The target was a DUF1636 domain-containing protein from Alphaproteobacteria, possibly a single domain of it.

Target sequence: MTAACMQGCTRSVALSVRAPGKMAYLFGETGIADVVDIVTFIEMYSASPDGDLADARPLGQLRFKAIARIPA

Starting antibody Fv, with heavy and light chains each numbered sequentially: VH: QVQLQQSGAELVRPGTSVKVSCKASGYSIDEYQHQWIKQRPGQGLEWIGVIIQLMRLEDYNANFKGKATLTADKSSSIVYMQLSSLTSDDSAVYFCARPAYLNASFLQYWGQGTTLTVSS VL: DVVMTQTPLSLPVSLGDQASISCSSSQSLAYDKDNNRLHWYLQKPGQSPKLLIYKASNLASGVPDRFSGSGSGTYFTLKISRVEAEDLGVYFCSQSLRYPLTFGGGTKLEIK

Structure prediction before any mutation:
């Protein structure tokens, strides 16, 4: 599983999360205020066999920042 | 070119429901979140909620839970807001809006507004 | 919820005057050092709101440079260097740091 900040996590930038055989996610306008919710996402994503998160409500404010879901 | 065209003014009775449409052109409604904002006459703006097709998510201001329901129809390129159990407090202009880019939370594109009048 | 407070509620001006509108928030809107999630809209009579300034100080496309935004944290200012007739209407600040999105109560810019 790979999670990457495309312009740095301390700035308002995009965050990409992917793993082999799993749905990939792209979040925009993320930064340090989102760190707790990003950890929650990574835990849920790691536990998901196909990476597809059916319920985004646990992601708090991060749930409003998704910009792409890319099938495996 | 991005455009949001809302349905026309509605005059309805208390206790009924209304469904306001927001037709999008120039993009796919799956690509962006869509916001809904209420404005009573001579008053400020109040956020109703958002529909995020990408995340299969609809979320609402606590003041509108149970009042507003947001849906979308990709084939017609329309986002809908249904208001239920209407009262005079629901009389307002309602706007749909979309961010400038994907998940930006500042709203660049606005519908022209739909005036709802609830009268007995 | 983040409470937004605008002052003044009404701002009478003569054309050509400088105008200044303030917005404060119940909590810091600083996302990081240079990214304050505070935005300004203008609503002209009978129209929908139009984005003027995003992230405190960035002019939206097509907005004249007589508009400027400044501030950080909990206090923000919109300035118009020389008011023109097309600038009349109601100005709203808005925060997008946390949902629900919230708006200031508005400032009506009007002729004396």
């Amino acid at each position: 599983m790979t999670a990457a900040c495309m312009q740095g996590c301390t700035r308002s930038v995009a965050l990409s999360v992917r793993a082999p055989g799993k749905m990939a996610y792209l979040f925009g306008e993320t930064g340090i205020a989102d760190v707790v919710d990003i950890v929650t996402f990574i835990e849920m994503y790691s536990a998901s066999p196909d990476g597809d998160l059916a319920d985004a409500r646990p992601l708090g404010q991060l749930r409003f920042k998704a910009i792409a879901r890319i099938p495996a | 070119q991005v455009q949001l065209q809302q349905s026309g003014a509605e005059l309805v009775r208390p206790g009924t429901s209304v469904k306001v449409s927001c037709k999008a052109s120039g993009y796919s409604i799956d690509e962006y979140q869509h916001q809904w904002i209420k404005q009573r006459p001579g008053q400020g703006l109040e956020w109703i909620g958002v529909i995020i097709q990408l995340m299969r998510l609809e979320d609402y201001n606590a003041n509108f839970k149970g009042k507003a329901t947001l849906t979308a129809d990709k084939s017609s390129s329309i986002v809908y807001m249904q208001l239920s159990s209407l009262t005079s407090d629901d009389s307002a202009v309602y706007f749909c809006a979309r961010p400038a880019y994907l998940n930006a939370s500042f709203l660049q594109y606005w519908g022209q507004g739909t005036t709802l009048t609830v009268s007995s | 919820d983040v409470v937004m407070t605008q002052t003044p509620l009404s701002l009478p001006v003569s054309l050509g005057d400088q105008a200044s509108i303030s917005c404060s928030s119940s909590q810091s809107l600083a996302y990081d050092k240079d990214n304050n999630r505070l935005h300004w809209y203008l609503q002209k009579p009978g129209q929908s709101p139009k984005l003027l300034i995003y992230k405190a100080s960035n002019l939206a496309s097509g907005v004249p440079d007589r508009f400027s935004g400044s501030g950080s944290g909990t206090y923000f200012t919109l300035k118009i260097s020389r008011v023109e007739a097309e600038d009349l209407g109601v100005y709203f600040c808005s925060q997008s740091l946390r949902y629900p999105l919230t708006f200031g109560g508005g400032t009506k810019l009007e002729i004396k």

All structures and binding outcomes described here were predicted by computation, and none was measured.

## Trial 1: light K33N

Light K33N, in CDR-L1, was predicted to leave binding about the same. The starting design could not be placed reliably on the target, and removing this positive charge did not change that. The starting design remained the current lead.

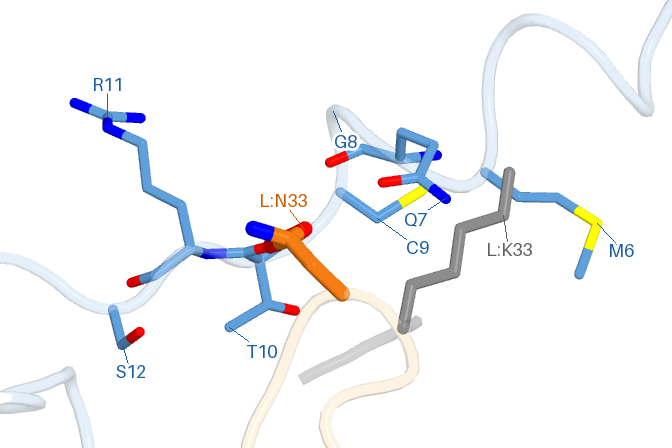
Light K33N near target C9, T10 and R11, with the old binder laid onto the new pose, the old side chain gray, the new one orange and target residues blue. Throughout, dashed lines are the polar contacts of just the one model drawn; the discussion ignores those that don't recur across predictions.

## Trial 2: heavy R56D and light R98N

Heavy R56D in CDR-H2 and light R98N in CDR-L3 were together disfavored by the calculation. Both removed an arginine, and the first reversed the charge. With the binding geometry still uncertain, no contact could explain the decline, and neither substitution was kept.

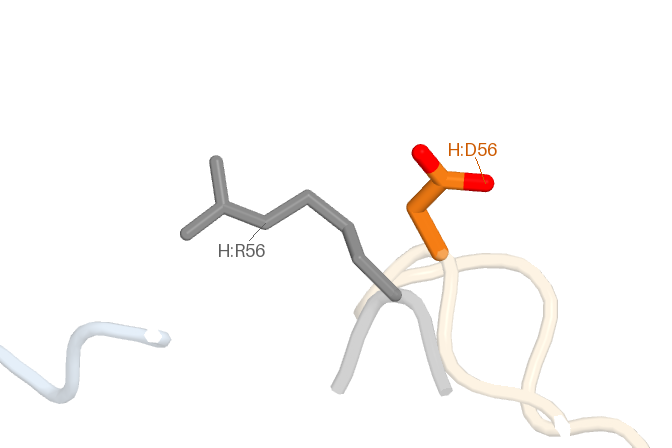
Heavy R56D, with the old binder laid onto the new pose and no target residue near enough to draw.

## Trial 3: heavy L102I and light L97F

Computed binding went up with heavy L102I and light L97F. A well-defined complex now emerged, in which heavy I102 of CDR-H3 lay against target I67, a hydrophobic strand residue. Light F97 made no consistent contact with the target. The pairing of isoleucines offered a plausible explanation, although an indirect effect of the phenylalanine could not be excluded. Both substitutions entered the current lead.

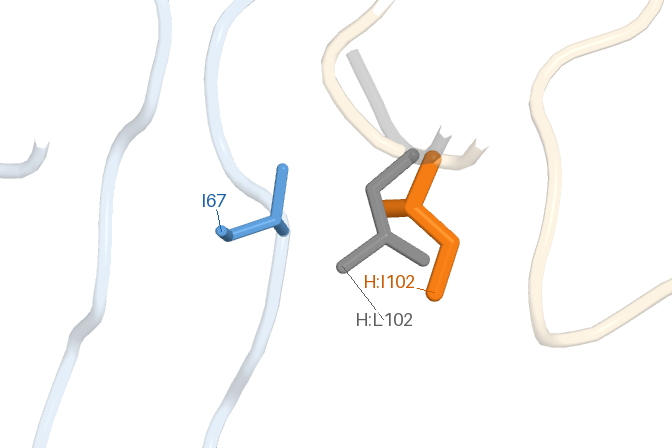
Heavy L102I beside target I67.

## Trial 4: heavy L57D

Heavy L57D, in CDR-H2, was predicted to stabilize the complex. The leucine had merely rested against target R63, whereas the aspartate formed a salt bridge with it. Heavy I52 also came to pack against target R63, and heavy Q33 against target F64. Supplying a complementary charge thus appeared to seat the heavy chain more closely on this helical segment. The substitution was carried forward.

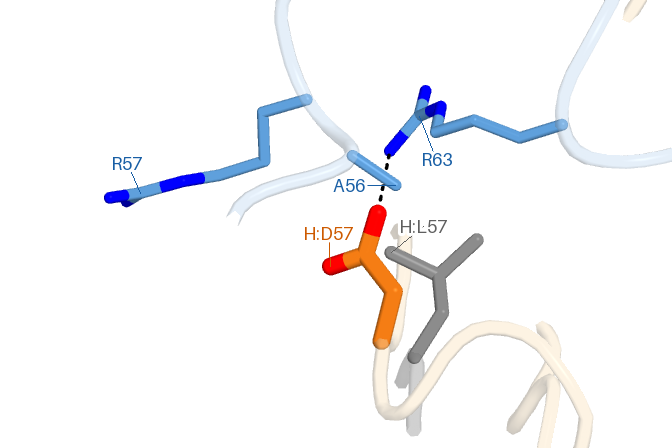
Heavy L57D with target A56, R57 and R63.

## Trial 5: heavy D59E and light R37N

The combination of heavy D59E and light R37N was predicted to be tolerated, with no clear gain. The longer acid at heavy 59 preserved the salt bridge to target R63 and the packing against target F64, though it no longer packed against the arginine.

In CDR-L1, light N37 gave up the arginine's salt bridge, backbone hydrogen bond and packing with target E29, but also relieved a close approach to the like-charged target K65. Hydrogen bonds from light Y31 to target K65 and from light N35 to target S12 disappeared, while light Y31 gained packing against target S12. These effects may have offset one another. The current lead was unchanged.

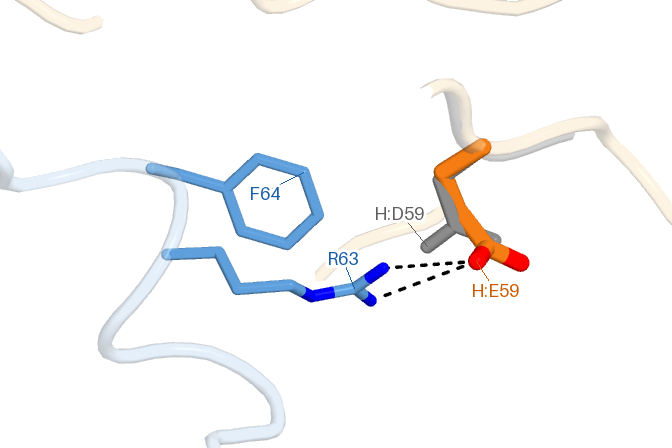
Heavy D59E with target R63 and F64.

## Trial 6: heavy M55W and light Y99W

Heavy M55W with light Y99W was predicted to impair binding. In CDR-H2, heavy M55 had contacted target Y25, A56 and A66. The tryptophan retained these, reached target F27, L53, L59, R63 and R69, and hydrogen-bonded to the target R63 backbone. In CDR-L3, light W99 preserved the tyrosine's contacts with target Q61 and F64 and extended to target G60.

However, heavy R56 lost its salt bridge to target D52, heavy Q33 lost its hydrogen bond to the target F64 backbone, and heavy D57 approached the like-charged target D55. The added bulk may have displaced polar interactions worth more than the new packing. Neither tryptophan was retained.

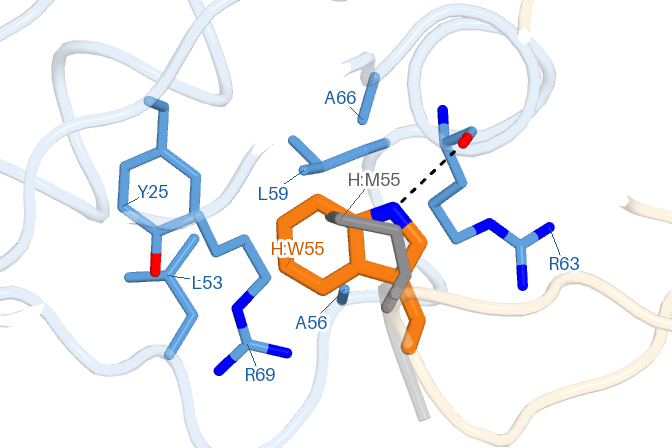
Heavy M55W among target Y25, L53, A56, L59, R63, A66 and R69.

## Trial 7: heavy L54V and light Y99P

Computed binding went down when heavy L54V was paired with light Y99P. In CDR-H2, the smaller valine still packed along target A66, I67 and A68 and kept the backbone hydrogen bond to target R69, but ceded packing against that arginine to heavy R56. Light P99 touched target Q61 and F64, yet lost the backbone hydrogen bond to Q61, consistent with proline's lack of an amide hydrogen. Light R98 also lost contact with target Q61. The proline was therefore a plausible, though unproven, cause, and the pair was discarded.

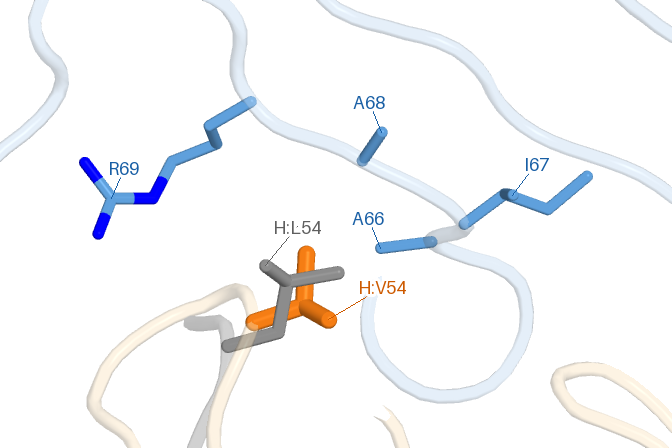
Heavy L54V alongside target A66, I67, A68 and R69.

## Trial 8: light Y99R

Light Y99R alone was predicted to be severely damaging. The tyrosine had packed against target F64 and made a backbone hydrogen bond with target Q61, whereas the arginine variant had no reliable binding geometry. A flexible cation probably suited this site poorly, given the aromatic partner and the neighboring target R63 and K65. The current lead kept its tyrosine.

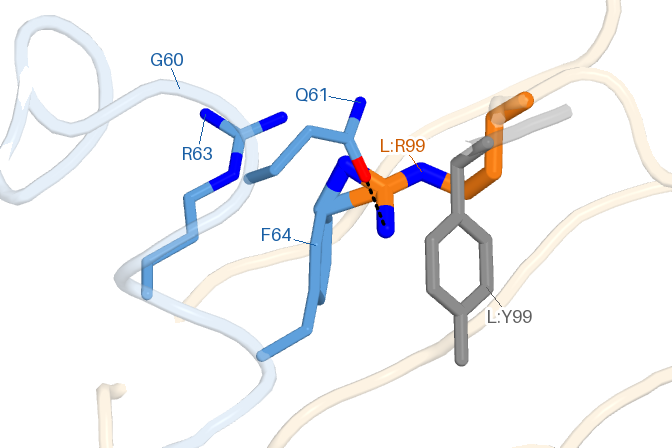
Light Y99R with target G60, Q61, R63 and F64.

## Trial 9: heavy I52M

Heavy I52M made little difference to computed binding. Methionine packed against target R63 and F64 as isoleucine had, and only the contact between heavy M55 and target A56 was lost. This CDR-H2 position seemed to accept either aliphatic shape, and the isoleucine stayed.

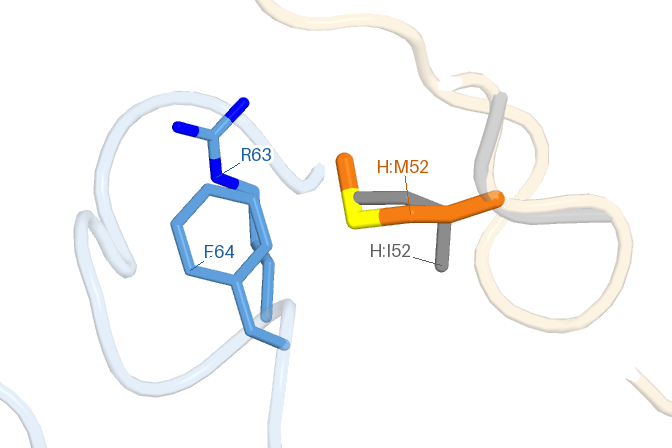
Heavy I52M against target R63 and F64.

## Trial 10: heavy R56T and heavy D59N

Together, heavy R56T and D59N were predicted to destabilize the complex greatly. Heavy R56 had formed a salt bridge with target D52, and heavy D59 another with target R63. With both charges removed, the antibody could no longer be positioned with confidence. This suggested that charge pairing helped anchor CDR-H2, without showing which pair mattered more. Neither change was adopted.

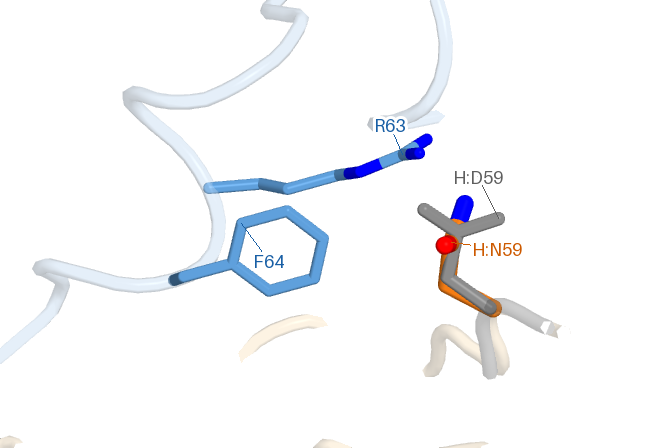
Heavy D59N near target R63 and F64.

## Trial 11: heavy R56K and heavy I102V

The calculation disfavored heavy R56K combined with heavy I102V. Lysine maintained the salt bridge to target D52 and remained near the like-charged target R69, now packing against it, while heavy L54 lost that contact. Valine still touched target I67, and heavy M55 gained contact with target F27. Such modest rearrangements did not clearly explain the decline, and the current lead stood.

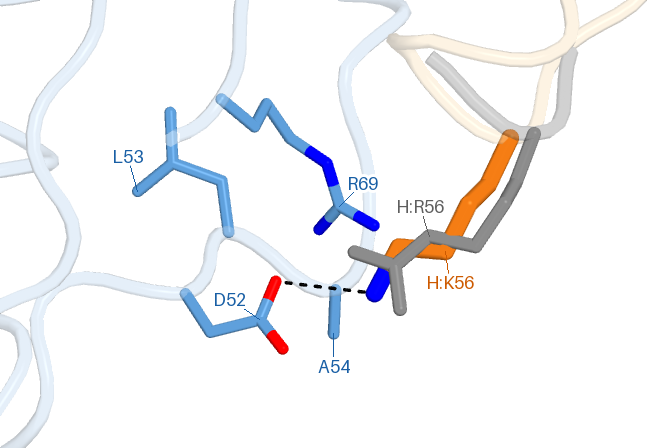
Heavy R56K with target D52, L53, A54 and R69.

## Trial 12: heavy L54I and light K33N

Heavy L54I with light K33N was predicted to be advantageous. Like leucine, the isoleucine packed along target A66 to A68 and kept the backbone hydrogen bond to target R69. Packing against that arginine passed to heavy R56, and light Y31 gained packing against target D34. Neither lysine nor asparagine at light 33 contacted the target consistently.

The same shifts had accompanied valine in trial 7, so contacts alone did not account for the gain. Light K33N had been neutral in trial 1, but in a design without a defined pose, which left its contribution open. Both substitutions joined the current lead.

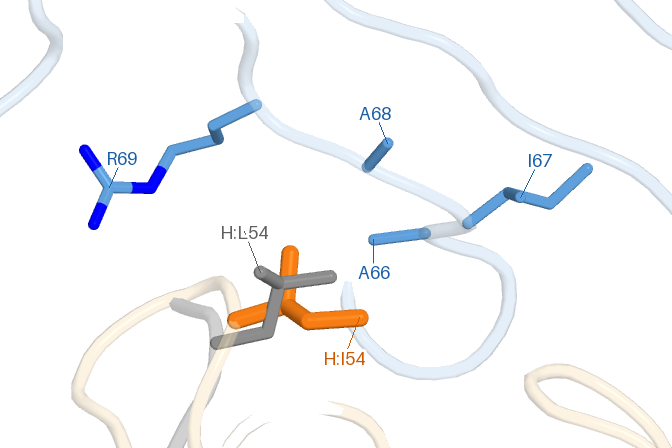
Heavy L54I alongside target A66, I67, A68 and R69.

## Trial 13: heavy I54Y and heavy D57E

Computed binding fell sharply with heavy I54Y and D57E. The tyrosine added a hydrogen bond to the target A66 backbone but lost packing against target A68. The glutamate kept the salt bridge to target R63 and hydrogen-bonded to the target A56 backbone, but also came close to the acidic target D55. Heavy Q33, I52 and M55 lost packing against target F64, R63 and A56, respectively. One or both larger side chains probably disturbed the fit of CDR-H2, and both were set aside.

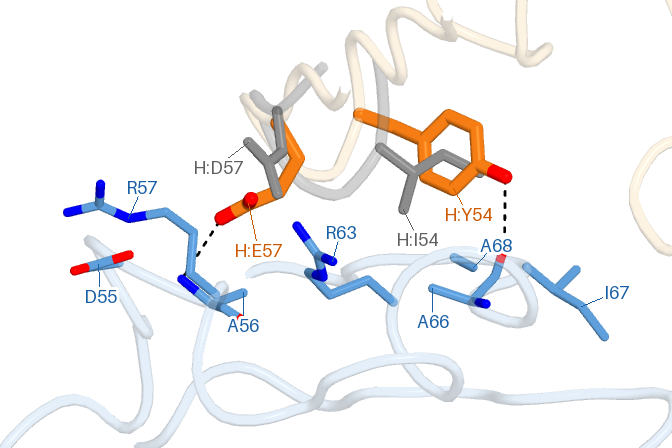
Heavy I54Y and D57E with target D55, A56, R57, R63, A66, I67 and A68.

## Trial 14: heavy I52F and light Y99D

Heavy I52F together with light Y99D was predicted to impair binding severely. Both original residues had packed against target F64, and no dependable pose survived their replacement. A rigid ring may have crowded heavy 52, where methionine had fitted. Alternatively, aspartate, like arginine before it, may have been a poor substitute for the light-chain tyrosine. The current lead was retained.

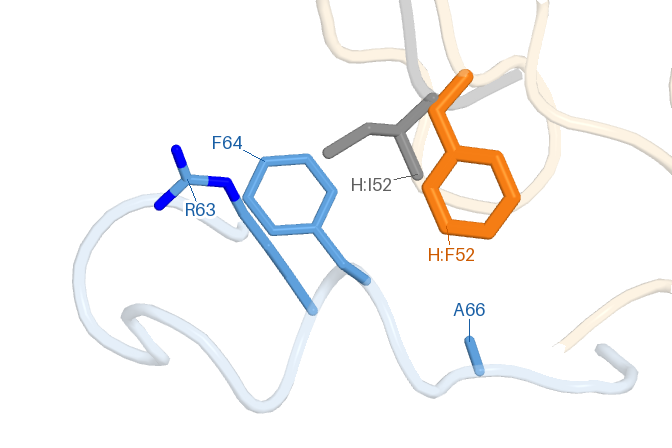
Heavy I52F near target R63, F64 and A66.

## Trial 15: heavy A100M and heavy N103A

Heavy A100M and N103A, both in CDR-H3, were favored by the calculation. Heavy A103 preserved the asparagine's packing against target G28, K65 and I67 without its hydrogen bond to the G28 backbone. Heavy 100 had no persistent target contact before or after. Light R37 lost its salt bridge to target E29, and heavy M55 its packing against target R63. These losses did not explain the gain, which might have reflected easier burial of alanine or a change in loop shape. Both substitutions were kept.

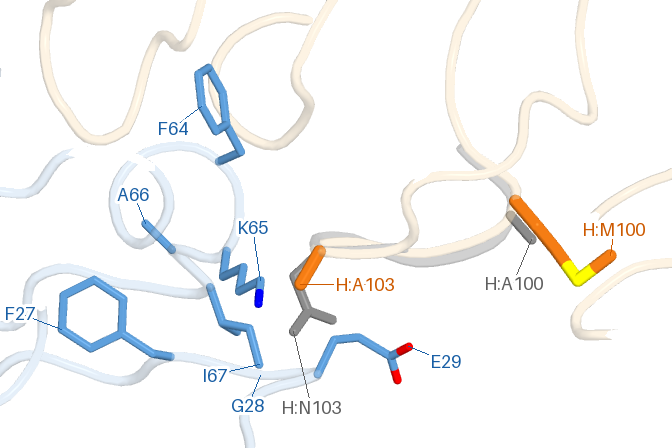
Heavy N103A and A100M with target F27, G28, E29, F64, K65, A66 and I67.

## What the predictions favored

The design from trial 15 was the best overall, with predicted binding far above that of the start. It carried heavy L54I, L57D, A100M, L102I and N103A, and light K33N and L97F.

Final sequence: VH: QVQLQQSGAELVRPGTSVKVSCKASGYSIDEYQHQWIKQRPGQGLEWIGVIIQIMRDEDYNANFKGKATLTADKSSSIVYMQLSSLTSDDSAVYFCARPMYIAASFLQYWGQGTTLTVSS VL: DVVMTQTPLSLPVSLGDQASISCSSSQSLAYDNDNNRLHWYLQKPGQSPKLLIYKASNLASGVPDRFSGSGSGTYFTLKISRVEAEDLGVYFCSQSFRYPLTFGGGTKLEIK

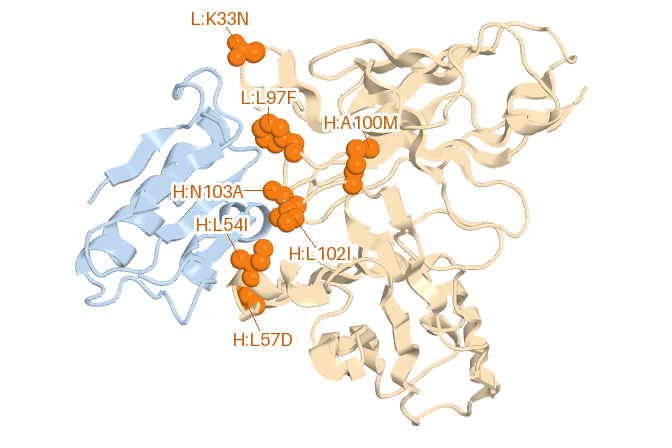
The final complex, with the target pale blue, the binder pale orange and side chains differing from the start as orange spheres.

The modelled interface centered on target R63 to R69. Around target R63, the predictions favored aspartate at heavy 57 and an acid at heavy 59, with heavy R56 pairing with target D52. Target F64 was enclosed by heavy Q33, V50, an aliphatic residue at heavy 52, and light Y99, whose backbone also bonded to target Q61. Around target I67, the favored combination was isoleucine at heavy 54 and 102 and alanine at heavy 103, with heavy M55 covering target Y25, A56 and A66 nearby. Heavy Y101 and light R37 and K55 made polar contacts with target E29, while light Y31 and D32 engaged target T30 to D34.

The clearest change to avoid was arginine at light 99. Paired substitutions also argued, less conclusively, against other replacements of that tyrosine, aromatic residues at heavy 52, 54 or 55, a longer acid at heavy 57, and neutralizing heavy 56 and 59 together. Overall, the predictions favored moderately sized hydrophobic side chains and well-placed complementary charges over added bulk.